# Side-chain changes in a nanobody against a Duganella BPSL0067 family protein

The starting design is a 118-residue nanobody (VHH) modelled against a BPSL0067 family protein from Duganella, possibly a single domain of it.

Target: MEYRYKGSLAALENAAPVGDGGSVALVCHYAGAPATAVWRPGPRVLDALRVWPGTAIATFAAPTAGYTPMQGQCAALFLAAGPPDAEGRPSYIVILEQAPQQRIQPRIVRRYTPQQVKGLRLADCDNAEAYYLIR

Starting design: QVQLVESGGGLVQAGGSLRLSCAASGSTFGKYNFGWYRQAPGKERELVAAILPKFRFTYYADSVKGRFTISRDNAKNTVYLQMNSLKPEDTAVYYCAAVNVDTGASYWGQGTQVTVSS

Predicted starting complex, target first:
Amino acid sequence: MEYRYKGSLAALENAAPVGDGGSVALVCHYAGAPATAVWRPGPRVLDALRVWPGTAIATFAAPTAGYTPMQGQCAALFLAAGPPDAEGRPSYIVILEQAPQQRIQPRIVRRYTPQQVKGLRLADCDNAEAYYLIR
Amino acid sequence: QVQLVESGGGLVQAGGSLRLSCAASGSTFGKYNFGWYRQAPGKERELVAAILPKFRFTYYADSVKGRFTISRDNAKNTVYLQMNSLKPEDTAVYYCAAVNVDTGASYWGQGTQVTVSS
Repeated sequence: MEYRYKGSLAALENAAPVGDGGSVALVCHYAGAPATAVWRPGPRVLDALRVWPGTAIATFAAPTAGYTPMQGQCAALFLAAGPPDAEGRPSYIVILEQAPQQRIQPRIVRRYTPQQVKGLRLADCDNAEAYYLIR
Repeated sequence: QVQLVESGGGLVQAGGSLRLSCAASGSTFGKYNFGWYRQAPGKERELVAAILPKFRFTYYADSVKGRFTISRDNAKNTVYLQMNSLKPEDTAVYYCAAVNVDTGASYWGQGTQVTVSS
């Protein structure tokens, strides 16, 4: 089962954060996602046939891992994908996110290779490859 | 369906400026997210700038922030990339791309060459 906010995503831009202002609170409040303890990764966002705007997504360290609510991991609402590369995979994704004491806002998340992730010390939240649909 | 035609490329000296245009023809211009990409010889195509019509949101790659500006003119169905303070490393073929926000369908232009001499 996929969790999805079906209201106006544009109306959420620049809205005050909900709950504790963390990324999990955003998807629980708007998309009806359950507590993180029961989250499991669905399809990888970049490999999914279709991700509808408003779908709750989150980072998972591996496709078989549960969600770990720690620094560098996050949840968000999916907004859009960039055009596909030669292999048919989106070149980037756009997410709607919140953080404590910040307004809800969109962000582009690019793809990075494992070498780039290691070399730049990127968090999972900074890498489109790390996002999955929440199940 | 949308057809995209880039123009405005050419040869320019370092420090100069160019404005690229991406004319969109076909159905609703407002249903598309637009982006400018570039591909230098021997490198992968990279996202340079993007503009999303449903949000007051633009994106720029770090290498072009402060020098390039993406904009759109709804009356002319055209997306622009104003490129200032050009550097030799900006030399590439520049492509316009559109993604339908409702269907996810994507479209690419044929590209326009930008060459920045030192």

Numbering is sequential along each chain, without an antibody scheme. The binder's CDR2 lies across a hydrophobic patch: Phe55 meets target Leu9, Ala10 and Leu79, while Leu52, Phe57 and Tyr59 cover target Val94, Pro106 and Ile108. CDR3 and framework residues Tyr37 and Trp108 gather around target Pro83, and framework Leu47 touches target Tyr92.

All structures and binding changes here are computed predictions, not measurements. Each candidate is built on and compared with the parent, the best design so far.

## p.Leu52Glu

Leu52 in CDR2 rests against target Val94. With glutamate here, the candidate is expected to be a weaker binder and is dropped. It cannot be placed reliably on the target, plausibly because a carboxylate is costly to bury against a hydrophobic strand.

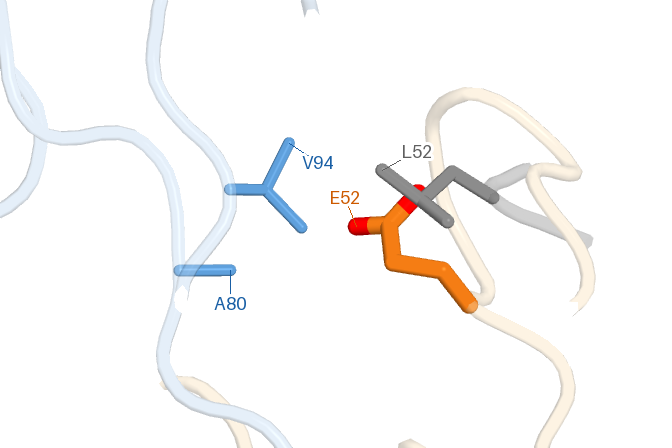
The p.Leu52Glu change near target Ala80 and Val94, with the old side chain gray, the new one orange and target residues blue. The close-ups each come from a single predicted structure, whose polar contacts are dashed; some don't hold up in repeat predictions, and the text doesn't count them.

## p.Ser106Leu

Ser106 in CDR3 lies against target Pro83. The modelled interaction gets weaker with leucine, so serine stays. No dependable pose emerges; the larger, branched side chain may crowd the proline loop.

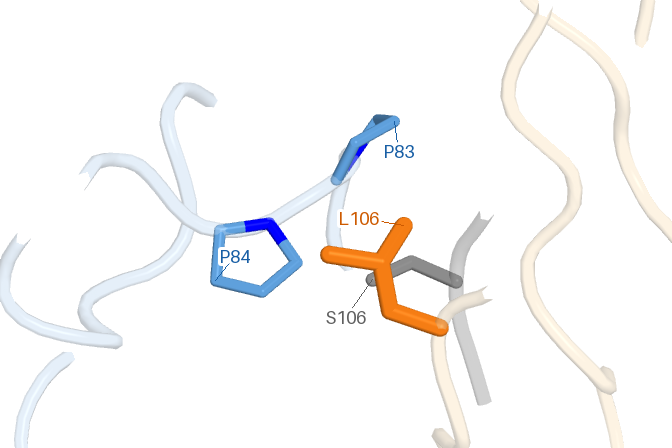
The p.Ser106Leu change beside target Pro83 and Pro84.

## p.Arg56Asp

Arg56 in CDR2 only grazes target Glu13. Aspartate is expected to hurt and is not kept. The pose becomes uncertain, and repulsion between neighbouring carboxylates is a reasonable explanation.

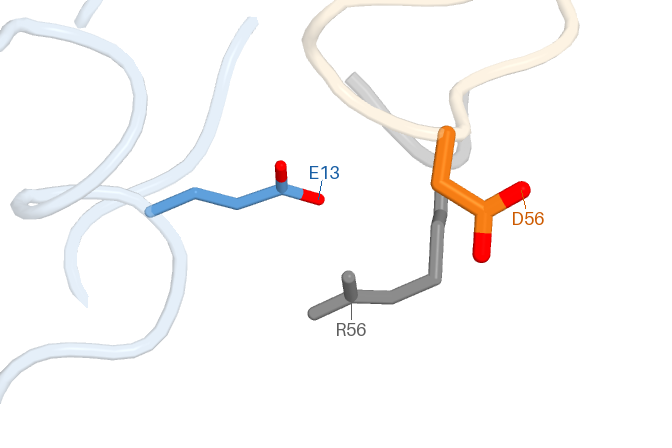
The p.Arg56Asp change with target Glu13.

## p.Leu52Phe, p.Phe57Arg and p.Tyr59Ser

In CDR2, Leu52 touches target Val94, Phe57 covers target Pro106 and Ile108, and Tyr59 also meets that isoleucine. Predicted binding is weaker, and the parent stands. The model finds no convincing placement. Exchanging aromatic rings for charged and small polar groups probably suits this patch poorly, but the three effects cannot be separated.

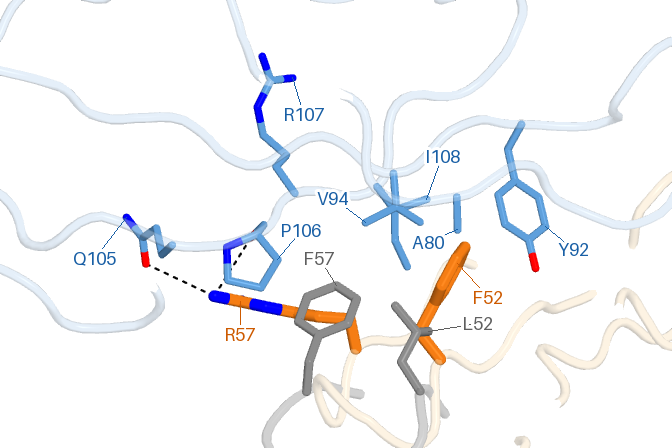
The p.Phe57Arg and p.Leu52Phe changes near target Tyr92, Val94, Pro106 and Ile108.

## p.Gly104His

Gly104 in CDR3 has no lasting contact with the target. With histidine, the candidate is expected to be a much stronger binder and becomes the parent.

His104 hydrogen-bonds to the backbone of target Val51 and nestles against target Val51, Phe78 and Ala81. Its ring likely fills vacant space while satisfying a polar backbone group. Elsewhere, Tyr37 gains a hydrogen bond to target Tyr92, Arg56 gains a backbone bond to target Glu13, and Phe55 reaches target Pro106. Asp102 loses its backbone bond to target Arg50.

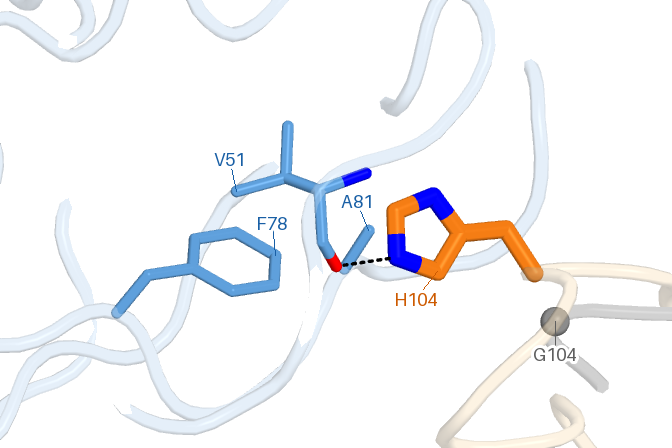
The p.Gly104His change among target Val51, Phe78 and Ala81.

## p.Asn33Tyr, p.Phe55Gly and p.Ser106Asn

Asn33 in CDR1 skims target Ala80, and Ser106 meets target Pro83. Phe55 spans target Leu9, Ala10, Glu13, Leu79 and Pro106. Together the changes are expected to hurt greatly, and none is retained.

Tyr33 reaches target Ala80 and Val94, and Asn106 keeps the proline contact. Gly55 leaves the surface, however, and the backbone bonds from binder residues 56 and 57 to target Glu13 vanish. Losing the phenyl ring is the likeliest cause, though it is not tested alone.

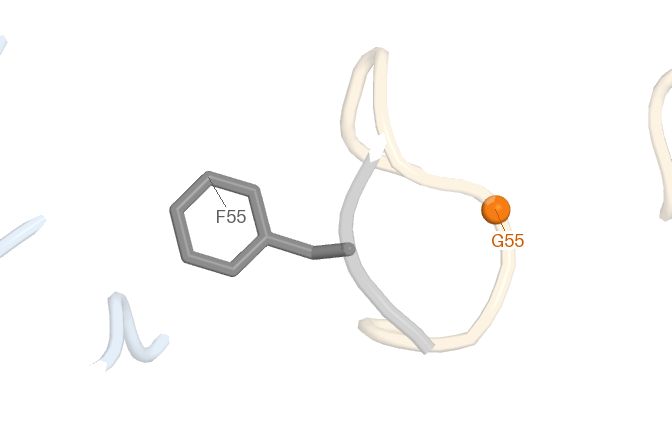
The p.Phe55Gly change, with the old binder overlaid on the new pose and no target residue near enough to draw.

## p.Phe57Tyr, p.Tyr59Arg and p.Ala97His

Phe57 covers target Pro106 and Ile108 and makes a backbone hydrogen bond to target Glu13. Tyr59 touches target Ile108 and hydrogen-bonds to target Arg110, while Ala97 in CDR3 brushes target Pro83. The modelled interaction gets far weaker, leaving the parent in place. No trustworthy pose remains. Arg59 might repel target Arg110, although either accompanying change could contribute.

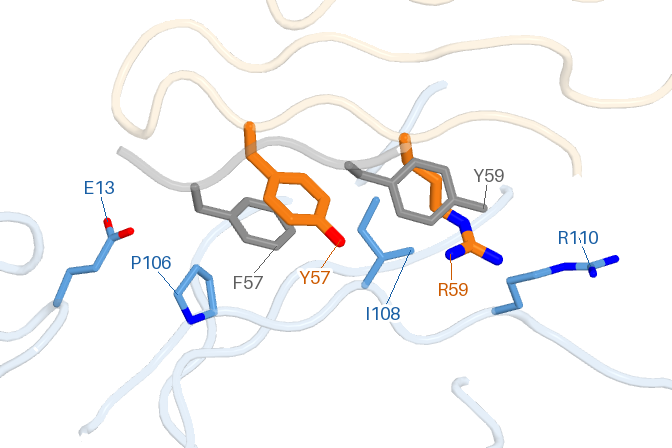
The p.Tyr59Arg and p.Phe57Tyr changes with target Glu13, Pro106, Ile108 and Arg110.

## p.Arg56Pro, p.Phe57Leu and p.Tyr59His

Arg56 and Phe57 make backbone bonds to target Glu13, and the rings of Phe57 and Tyr59 cover target Ile108. Predicted binding is much weaker, and the set is discarded. The binder's position is unresolved. Proline lacks a backbone NH and could distort CDR2, while the other replacements offer less hydrophobic surface.

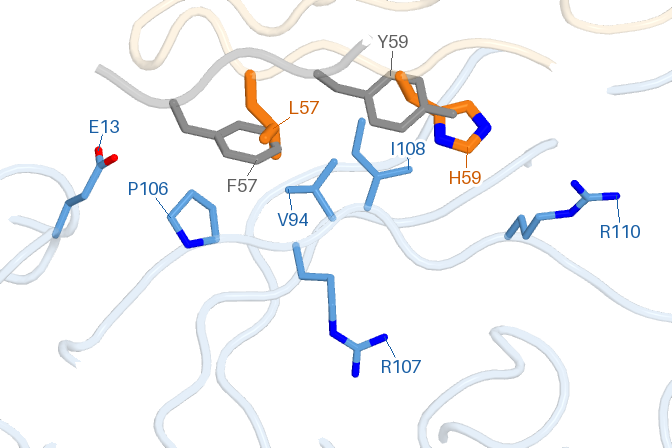
The p.Phe57Leu and p.Tyr59His changes near target Glu13, Pro106, Ile108 and Arg110.

## p.His104Gln

His104 bonds to the target Val51 backbone and contacts target Val51, Phe78 and Ala81. The glutamine candidate is expected to be a weaker binder, so histidine stays. Gln104 preserves the hydrogen bond but loses the close packing, which suggests that the ring's fit matters beyond its polarity. Asp102 also trades contact with target Trp52 for its earlier bond to target Arg50.

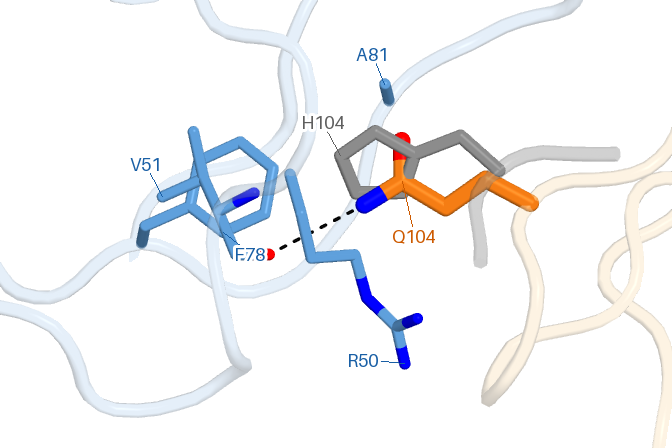
The p.His104Gln change with target Arg50, Val51, Phe78 and Ala81.

## p.Asn33His

Asn33 makes only glancing contact with target Ala80. Histidine is expected to help, and this candidate becomes the parent. His33 lies against target Ala80 and Tyr92 and hydrogen-bonds to the backbone of target Ala81. The ring probably provides reach and flat surface that asparagine lacks.

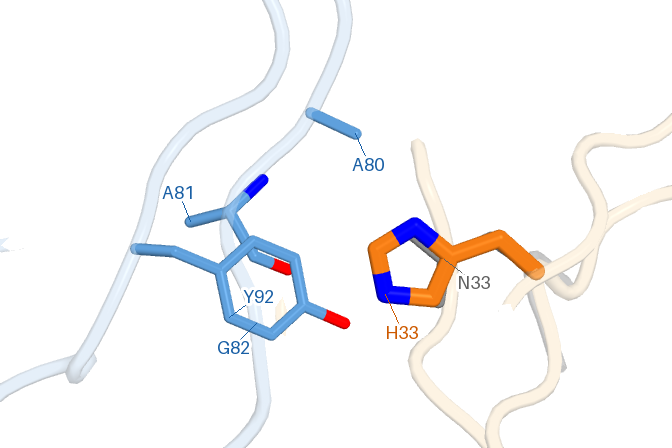
The p.Asn33His change beside target Ala80, Ala81, Gly82 and Tyr92.

## p.Phe55Tyr, p.Arg56Ala and p.Tyr59Val

Phe55 sits between the target's Leu9–Ala10 helix and Leu79, Arg56 bonds through its backbone to target Glu13, and Tyr59 meets target Ile108. The modelled interaction gets much weaker, and the parent is kept.

Tyr55 and Ala56 both disengage, while Val59 contacts target Val94, Pro106 and Ile108, suggesting that CDR2 has shifted. The added hydroxyl may fit poorly in the hydrophobic site, but its effect is not isolated.

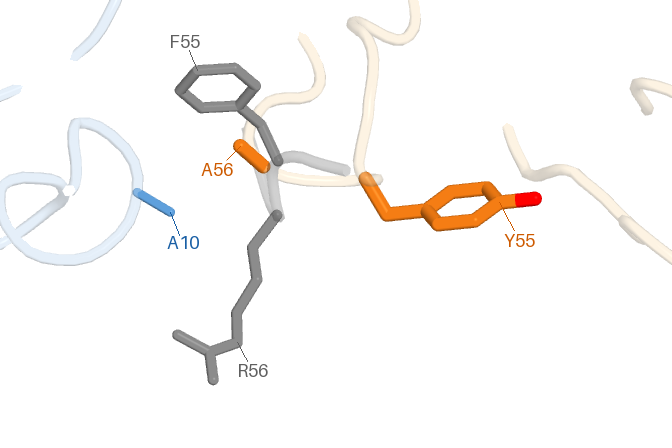
The p.Phe55Tyr and p.Arg56Ala changes with target Ala10, the old binder overlaid on the new pose.

## p.Phe57Val

Phe57 covers target Pro106 and Ile108, with a backbone bond to target Glu13. Valine is expected to hurt substantially and is rejected. Val57 keeps both hydrophobic partners, but the backbone bond disappears and Phe55 loses target Leu9 and Ala10. The phenylalanine at 57 therefore seems to help position the whole loop.

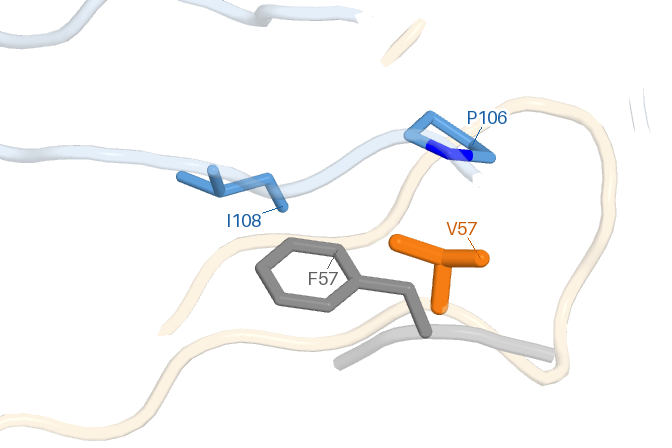
The p.Phe57Val change with target Pro106 and Ile108, the old binder overlaid on the new pose.

## p.Lys31Leu

Lys31 in CDR1 does not consistently touch the target. Predicted binding is essentially unchanged with leucine, and the parent remains. Leu31 also stays clear of the target, which probably explains the indifference.

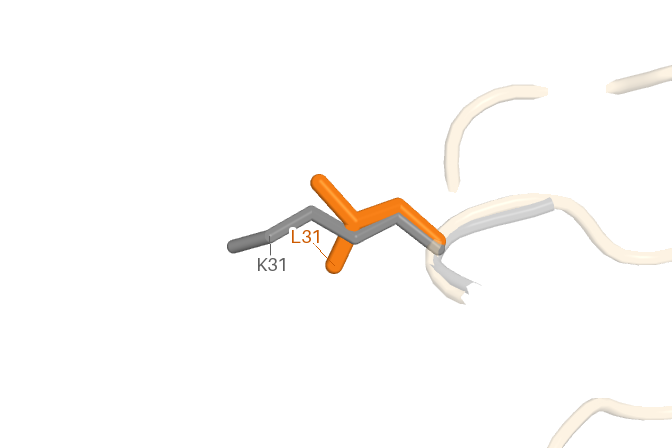
The p.Lys31Leu change, with no target residue close enough to show.

## p.Phe55Ile, p.Phe57Tyr and p.Val101Ile

Phe55 and Phe57 cover the target from Leu9 and Leu79 across to Ile108, and Val101 in CDR3 brushes target Pro53. This candidate is expected to be a far weaker binder and is set aside.

Ile55 retains only target Glu13 and Pro106. Tyr57 meets target Gln105 and Pro106, losing target Ile108 and the backbone bond, and Ile101 makes no lasting contact. A poorer CDR2 fit is plausible, without implicating any single change.

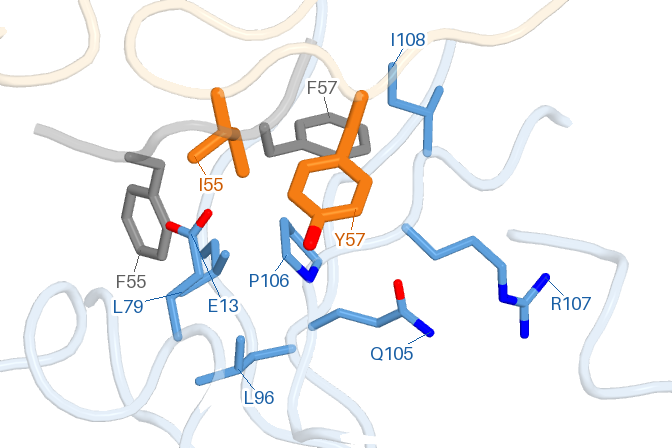
The p.Phe57Tyr and p.Phe55Ile changes near target Glu13, Leu79, Gln105, Pro106 and Ile108.

## p.Ser106Ala

Ser106 rests against target Pro83. With alanine the modelled interaction stays about the same, so the parent is retained. Ala106 keeps the contact, suggesting that the serine hydroxyl contributes little. Tyr37 loses its hydrogen bond to target Tyr92 without evident net cost.

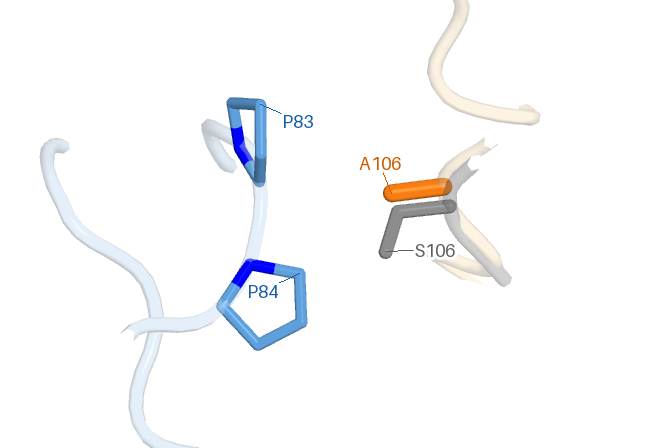
The p.Ser106Ala change beside target Pro83 and Pro84.

## p.Phe34Val, p.Lys54Gly and p.Ser106Ala

Phe34 in CDR1 makes no regular target contact, Lys54 in CDR2 grazes target Ala10, and Ser106 meets target Pro83. Predicted binding is stronger, and all three changes are kept.

Ala106 now touches target Pro84 as well, while Val34 and Gly54 add no contacts. Val101 settles against target Pro53, His33 switches its hydrogen bond from target Ala81 to target Tyr92, and Phe57 loses target Ile108. Since p.Ser106Ala alone is neutral, the other changes probably contribute, perhaps by adjusting loop shape. The contacts do not establish how.

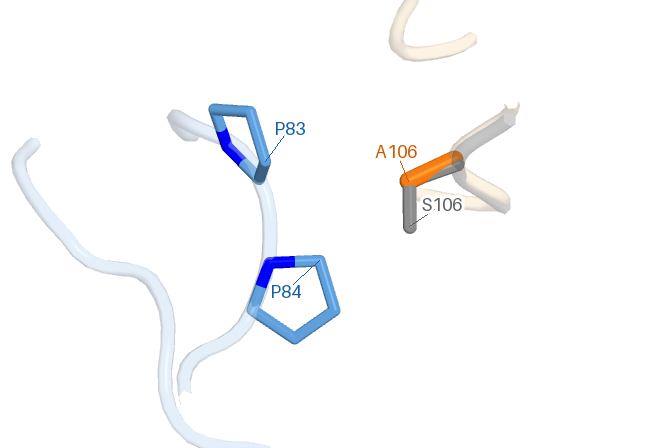
The p.Ser106Ala change in this candidate, with target Pro83 and Pro84.

## The final design and what the predictions favor

The best design carries p.Asn33His, p.Phe34Val, p.Lys54Gly, p.Gly104His and p.Ser106Ala. Its interface is confidently modelled, and it is expected to be a much stronger binder than the starting design.

Final design: QVQLVESGGGLVQAGGSLRLSCAASGSTFGKYHVGWYRQAPGKERELVAAILPGFRFTYYADSVKGRFTISRDNAKNTVYLQMNSLKPEDTAVYYCAAVNVDTHAAYWGQGTQVTVSS

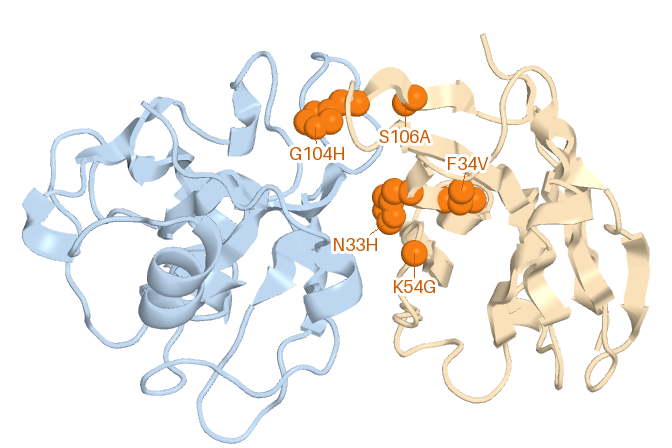
The final complex, with the target pale blue, the binder pale orange and side chains that differ from the start as orange spheres.

The predictions favor a hydrophobic CDR2 face over the target's helix and strands: leucine at binder position 52 and phenylalanine at 55 and 57, with the backbone of 56 and 57 bonding to target Glu13. Tyr59 suits target Ile108 and Arg110. The evidence for Phe55 and Tyr59 comes only from combined changes.

Histidine is favored at binder position 104, between target Val51, Phe78 and Ala81, and at 33, beside target Ala80 and Tyr92. In both places it combines packing with a hydrogen bond. Around target Pro83, the modelled interface uses binder Tyr37, Val99 and Trp108, and prefers a small residue at 106.

The predictions argue against acidic side chains at binder positions 52 and 56, a bulky leucine at 106, and shrinking the phenylalanine at 57 or giving up the ring at 104.